# Side-chain replacements in a minibinder for a Bacillaceae general stress protein

The target is a general stress protein from Bacillaceae, or possibly one domain of it. Its site combines helices and loops, with hydrophobic side chains alongside several basic ones. All structures and binding effects described here are computed, and none has been tested experimentally.

Target sequence: MKMESINELTSQEDWQNVWKRSMDSPILVYKHSTSCLISARAFKQLKTFQKSGEDEIDCYMVKVIENRRVSNEIAKDTNISHKSPQILLIDKQQVVWNTSHWKITEKRIRKEVR

Starting 74-residue binder: SLALRRMARNYIKHLRAFIKEAKKESGGNKEVEKLLREIRKLIRELKKDPSLLKEIAEKADKIVDKVQDVIDNQ

The two are predicted to dock like this:
């Protein structure tokens, strides 16, 4: 099972590297809460999107409770108010699309990435 | 348990927020309104018995998917 590759951000340095990398190619950043059924649904949608393999985009996630400092820094750097679950499409250090909660779907992600 | 009841209450809060947004986005679409009535039935069941949270969430997840498909295609 090598189709599933969502890199977890566990330090502020991880985030800063990824933030800088968005200057080279678009990235997806997903904020996850492990004890939330809404997050469980959203995460399944993201995994289904990535498993299809039709779109080549780097996906990262942060566990917002376990790594709150990273989650807060993402909100600060992007100027997008924190929500959980939340997904951000970032290109050249600009959030070009974001959504949260029930609106995080495989179809919407695919639409915005293409 | 108190934790289960809290989780159920929180989930209901999120379902109610979904219903509100879906009504606005659907513009009175009759198929969406029918599906939202189904979600309201699930909310009533969950209020009566929080132990059904996982089962109800699985059912609600499918209905939410259908609502979003209808809205996305209108």
């Amino acid at each position: 099972m090598k189709m599933e590759s969502i890199n977890e951000l566990t330090s502020q340095e991880d985030w800063q590297n990824v933030w800088k990398r968005s200057m080279d190619s678009p990235i997806l950043v997903y904020k996850h809460s492990t004890s939330c059924l809404i997050s469980a649904r959203a995460f399944k949608q993201l995994k289904t999107f990535q498993k299809s393999g039709e779109d080549e985009i780097d996906c990262y996630m942060v566990k917002v409770i376990e790594n709150r400092r990273v989650s807060n820094e993402i909100a600060k750097d992007t100027n997008i108010s924190h929500k959980s679950p939340q997904i951000l499409l970032i290109d050249k250090q600009q959030v070009v699309w974001n959504t949260s909660h029930w609106k995080i779907t495989e179809k919407r992600i695919r639409k915005e990435v293409r | 348990s108190l934790a289960l009841r809290r989780m159920a209450r929180n989930y209901i809060k999120h379902l109610r927020a979904f219903i509100k947004e879906a009504k606005k986005e659907s513009g009175g679409n009759k198929e969406v309104e029918k599906l939202l009535r189904e979600i309201r039935k699930l909310i009533r069941e969950l209020k009566k018995d929080p132990s059904l949270l996982k089962e109800i969430a699985e059912k609600a997840d499918k209905i939410v998917d259908k609502v979003q498909d209808v809205i996305d295609n209108q």

Binder helices 1 and 3 face the site. Each mutant is compared with the parent sequence, meaning the best binder so far.

## Helix 1 and the hydrophobic patch

The replacement H14D alters a histidine that packs against target I38 and W102 and makes a backbone hydrogen bond to W102. Predicted affinity increases, and H14D enters the parent sequence. Aspartate retains these contacts, while binder D61 gains a backbone hydrogen bond to target R41. A negative charge may suit this basic site.

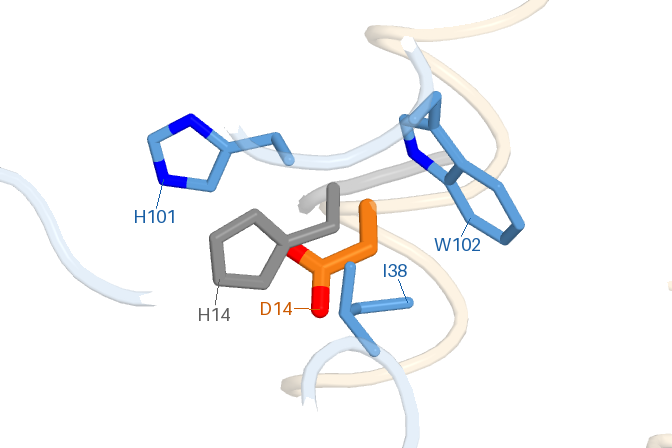
H14D beside target I38, H101 and W102, with the old side chain gray, the new one orange and target residues blue. Here and below, any dashes link polar atoms that lie close in one sampled model; the text follows the consensus of the predictions, so the two can differ.

Y11M/F18L/D72Y changes the residues that touch target L37 and W102 (Y11), pack on W102 (F18) and pair with R108 (D72). The modelled interaction gets much weaker. The binder shifts: M11 has no stable contact, L18 stays on W102, and Y72 lies against W102 and K103. Lost salt bridges to target R108 and K107 probably contribute.

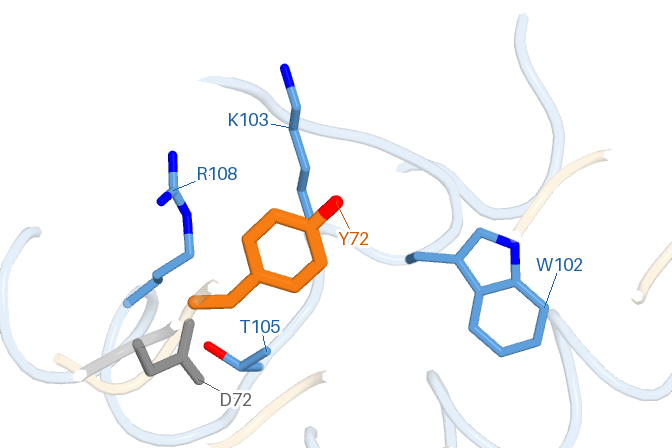
D72Y with target W102, K103, T105 and R108, the old binder superposed on the new pose.

F18D alone exchanges the ring resting on target W102 for a carboxylate. Predicted affinity decreases sharply, and no reliable complex emerges. In this background, aspartate apparently cannot make up for the aromatic packing.

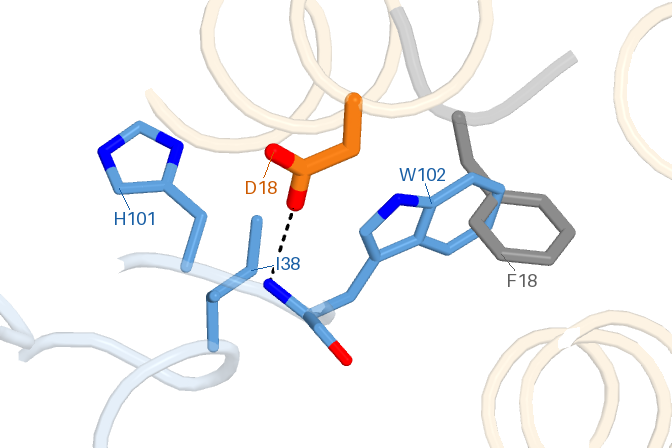
F18D near target I38, H101 and W102.

Y11W/F18L/L53W alters the same two aromatic residues, which cover target L37 and W102, and a leucine touching L37. The combination is predicted to be highly damaging. The binder's placement becomes uncertain, so crowding by two tryptophans around L37 is only a possible explanation.

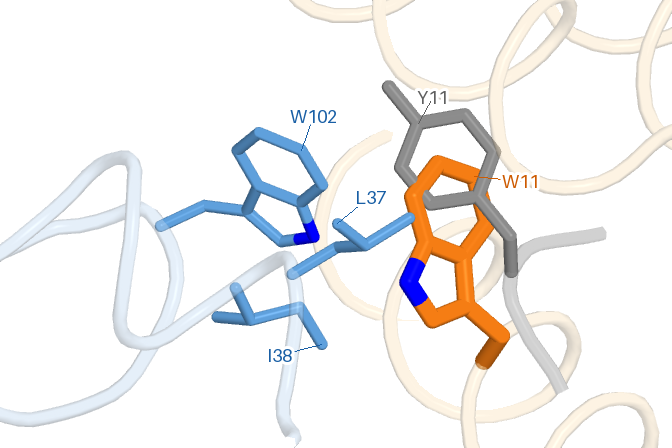
Y11W near target L37, I38 and W102.

In Y11F/S51K/V64I, the original tyrosine touches target L37 and W102, the loop serine has no lasting contact, and the valine meets R41 and W102. The modelled interaction gets weaker. F11 keeps only L37, K51 remains unengaged, and I64 retains both partners. The change at position 11 is a plausible cause, though it is not isolated here.

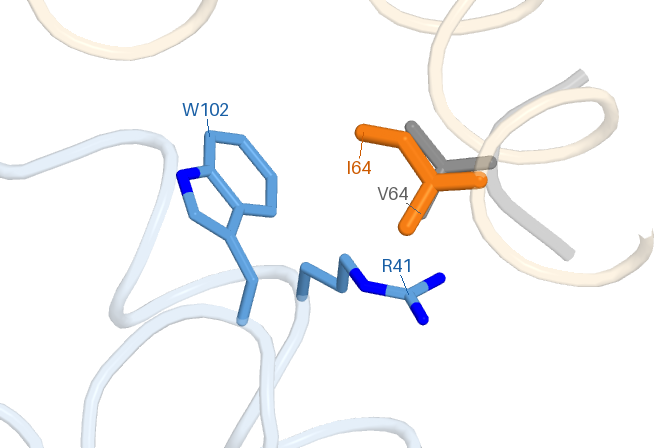
V64I beside target R41 and W102.

F18Q/E21W/E25Y replaces the phenylalanine on target W102 and two glutamates that graze K103, with E25 also brushing R108. Predicted affinity decreases greatly, and the model finds no dependable binding mode. Removing both a packing ring and acidic groups near basic residues may be responsible.

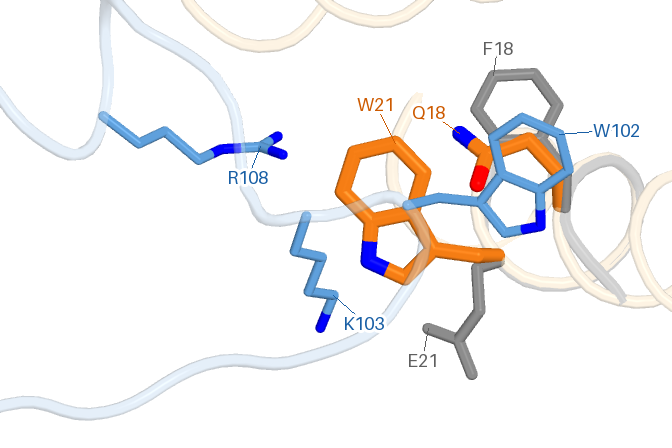
E21W and F18Q with target W102, K103 and R108, the mutant superposed on the earlier pose.

## Helix 3 and the basic residues

Q68V removes a glutamine that hydrogen-bonds to target R41 and the W102 backbone. It is predicted to be damaging. Valine only skims target W102, T105 and R108, and binder D61 loses its backbone bond to R41, although binder E21 gains a salt bridge to K103. Such light packing seems insufficient to repay the lost hydrogen bonds.

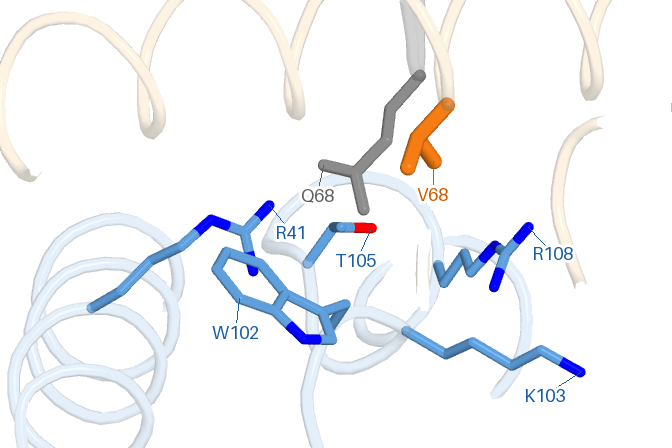
Q68V among target R41, W102, K103, T105 and R108.

F18D/D61N/Q68V changes the ring on target W102, an aspartate held to R41 by a salt bridge and a backbone hydrogen bond, and the glutamine bonded to R41 and W102. Predicted affinity increases greatly, and all three replacements join H14D in the parent sequence. D18 hydrogen-bonds to target H101 and packs on H101 and W102, N61 rests against R41, and V68 packs on W102, T105 and R108. Binder E21 now bonds to and packs on W102 and pairs with K103, while binder D14 and L15 leave W102.

F18D and Q68V are each unfavorable alone, which suggests that the benefit comes from a joint rearrangement around the tryptophan. D61N is never tested separately, so its share is unknown.

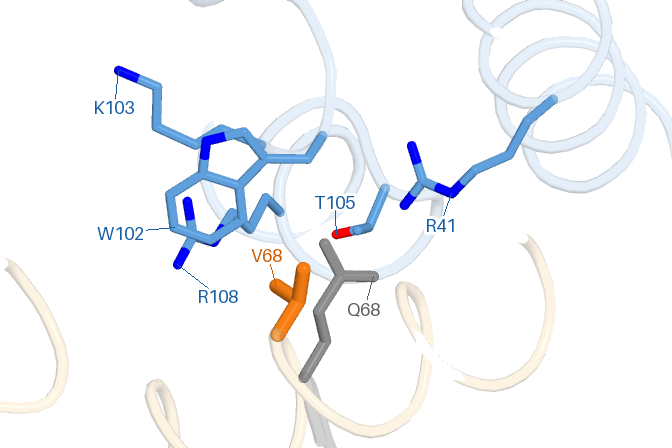
Q68V in the triple mutant, with target R41, W102, K103, T105 and R108.

D18M/V68T/D72Q alters the contacts with target H101 and W102 (D18), with W102, T105 and R108 (V68), and the R108 salt bridge (D72). The modelled interaction gets far weaker. M18 touches only W102, T68 loses R108, Q72 merely packs on R108, and binder V64 leaves W102. Losing both the H101 bond and an ion pair probably outweighs a new bridge from binder E25 to target K103.

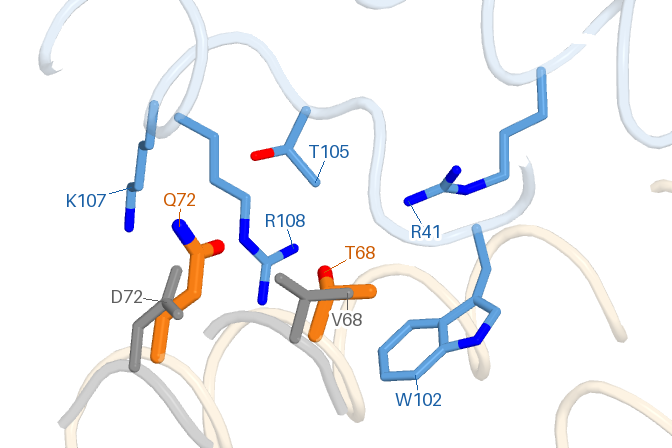
V68T and D72Q near target R41, W102, T105, K107 and R108.

## The surface around target L37, I38 and H101

Y11F removes just the hydroxyl from a ring that now lies on target L37 and I38. Predicted affinity decreases steeply. Phenylalanine keeps both contacts, but the salt bridge from binder D69 to target K107 disappears. The hydroxyl appears to matter, although the local contacts do not explain why.

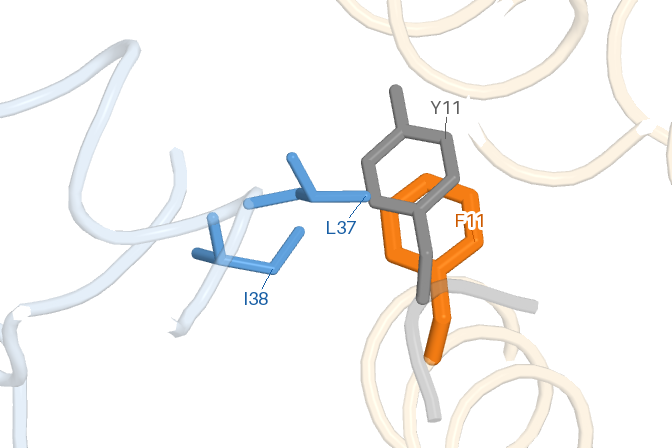
Y11F beside target L37 and I38.

Y11F/D18N/D72V takes away that hydroxyl and the charges of the aspartates engaging target H101 and R108. It is predicted to be severely damaging, with no credible docked arrangement. Y11F is already costly alone, so the effects of the other two replacements cannot be separated.

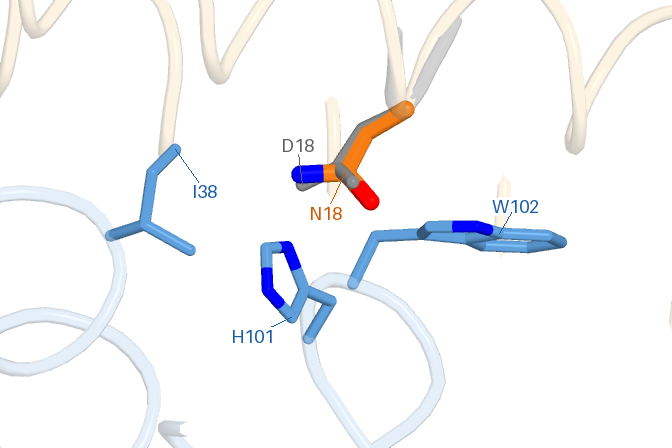
D18N with target I38, H101 and W102, the mutant overlaid on the earlier pose.

D14E/D18M/D65G changes three aspartates: D14 on target I38, D18 on H101 and W102, and D65, which pairs with R41 and hydrogen-bonds to Q45. The modelled interaction gets considerably weaker. E14 keeps I38, but M18 loses H101 and G65 scarcely reaches R41. The missing polar contacts are a likely cause, and glycine may also destabilize helix 3.

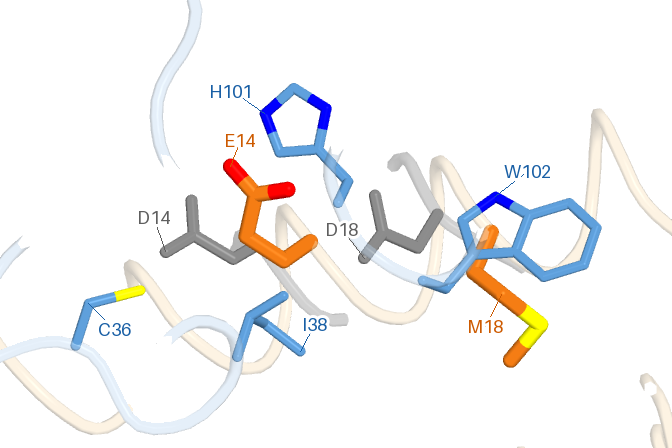
D18M and D14E near target C36, I38, H101 and W102.

In D18L/L53Y/D72Q, the original residues contact target H101 and W102, L37, and R108, respectively. Predicted affinity decreases substantially. L18 packs only on W102, Y53 stays on L37, and Q72 turns to hydrogen-bond with T105. Binder E21 and A22 lose W102, while L15 regains it. A hydrophobic residue at position 18 may disrupt the polar arrangement around H101 and W102, compounding the lost R108 bridge.

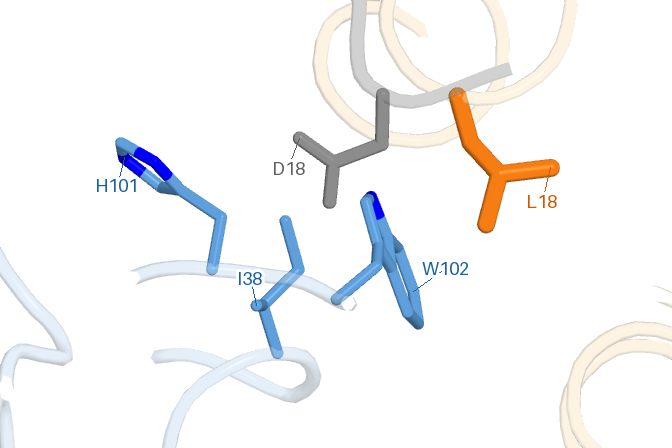
D18L beside target I38, H101 and W102.

## The surroundings of target W102

E21K/N61D/D69N reverses the charge of the glutamate engaging target W102 and K103, restores aspartate against R41, and neutralizes the partner of K107. The mutant is predicted to be strongly damaging and cannot be placed with confidence. Repulsion between binder K21 and target K103, together with the removal of a charge facing K107, could account for this.

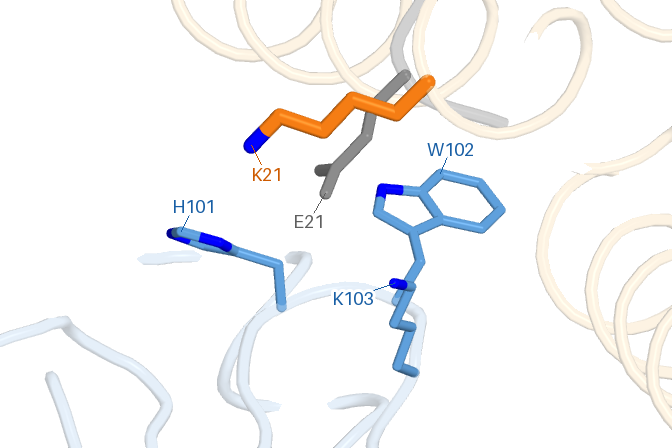
E21K near target H101, W102 and K103.

L15Q/A22L/L53A replaces a leucine grazing target I38, an alanine packed on W102 and a leucine packed on L37. The modelled interaction gets markedly weaker. Q15 bonds to and packs on W102, but L22 and A53 hardly touch their partners, and binder E21 and E25 lose W102. Binder M7 and I39 pick up L37 and W102, respectively, yet the altered packing seems a poorer fit.

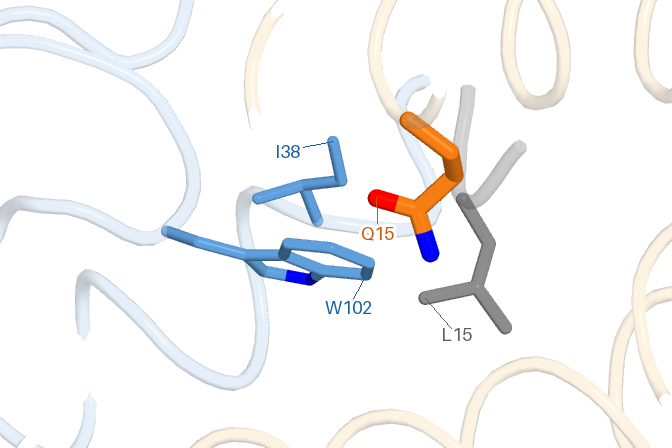
L15Q beside target I38 and W102.

L15A/D18S/N61I changes the residues that brush target I38, engage H101 and W102, and rest on R41. Predicted affinity decreases heavily, and no convincing pose is obtained. Serine may be too short to reach H101, but the three effects remain unresolved.

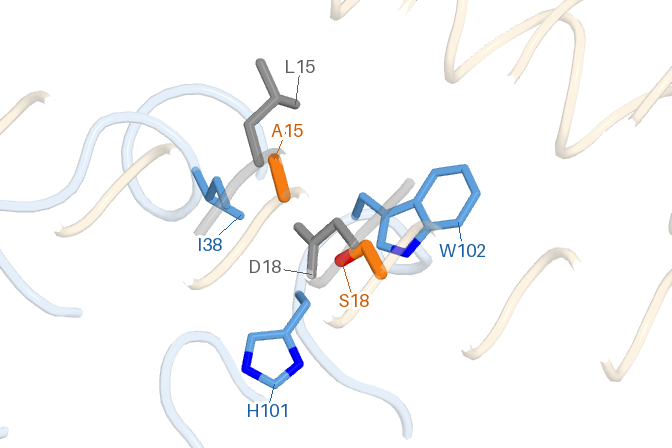
D18S and L15A near target I38, H101 and W102.

## The interface as a whole

The best design is H14D/F18D/D61N/Q68V, with a confidently modelled interface and much higher predicted affinity than the starting binder.

Final sequence: SLALRRMARNYIKDLRADIKEAKKESGGNKEVEKLLREIRKLIRELKKDPSLLKEIAEKANKIVDKVVDVIDNQ

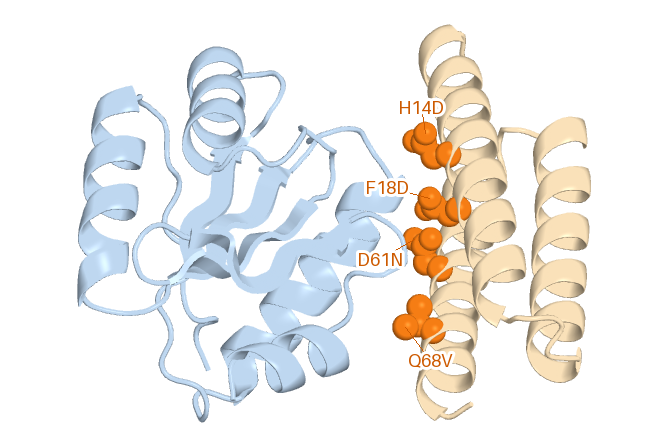
The final complex, with the target pale blue, the binder pale orange and side chains that differ from the start as orange spheres.

The predictions favor enclosing target W102 with compact nonpolar side chains (binder A22, V64, V68 and I71) and the glutamates E21 and E25. Binder D18 supplies a hydrogen bond to neighboring target H101. Aspartate at 18 and valine at 68 are favored only as a set with N61, which lies against target R41. At target L37 and I38, the preferred arrangement has binder Y11 across both, L53 on L37 and D14 on I38.

The models also favor acidic partners for the target's basic residues: binder E21 for K103, D65 for R41, D69 for K107 and D72 for R108. They argue against removing the Y11 hydroxyl and, on evidence from combined replacements only, against neutralizing or reversing these charges, exchanging D18 for an uncharged residue, or enlarging the side chains around target L37 and W102.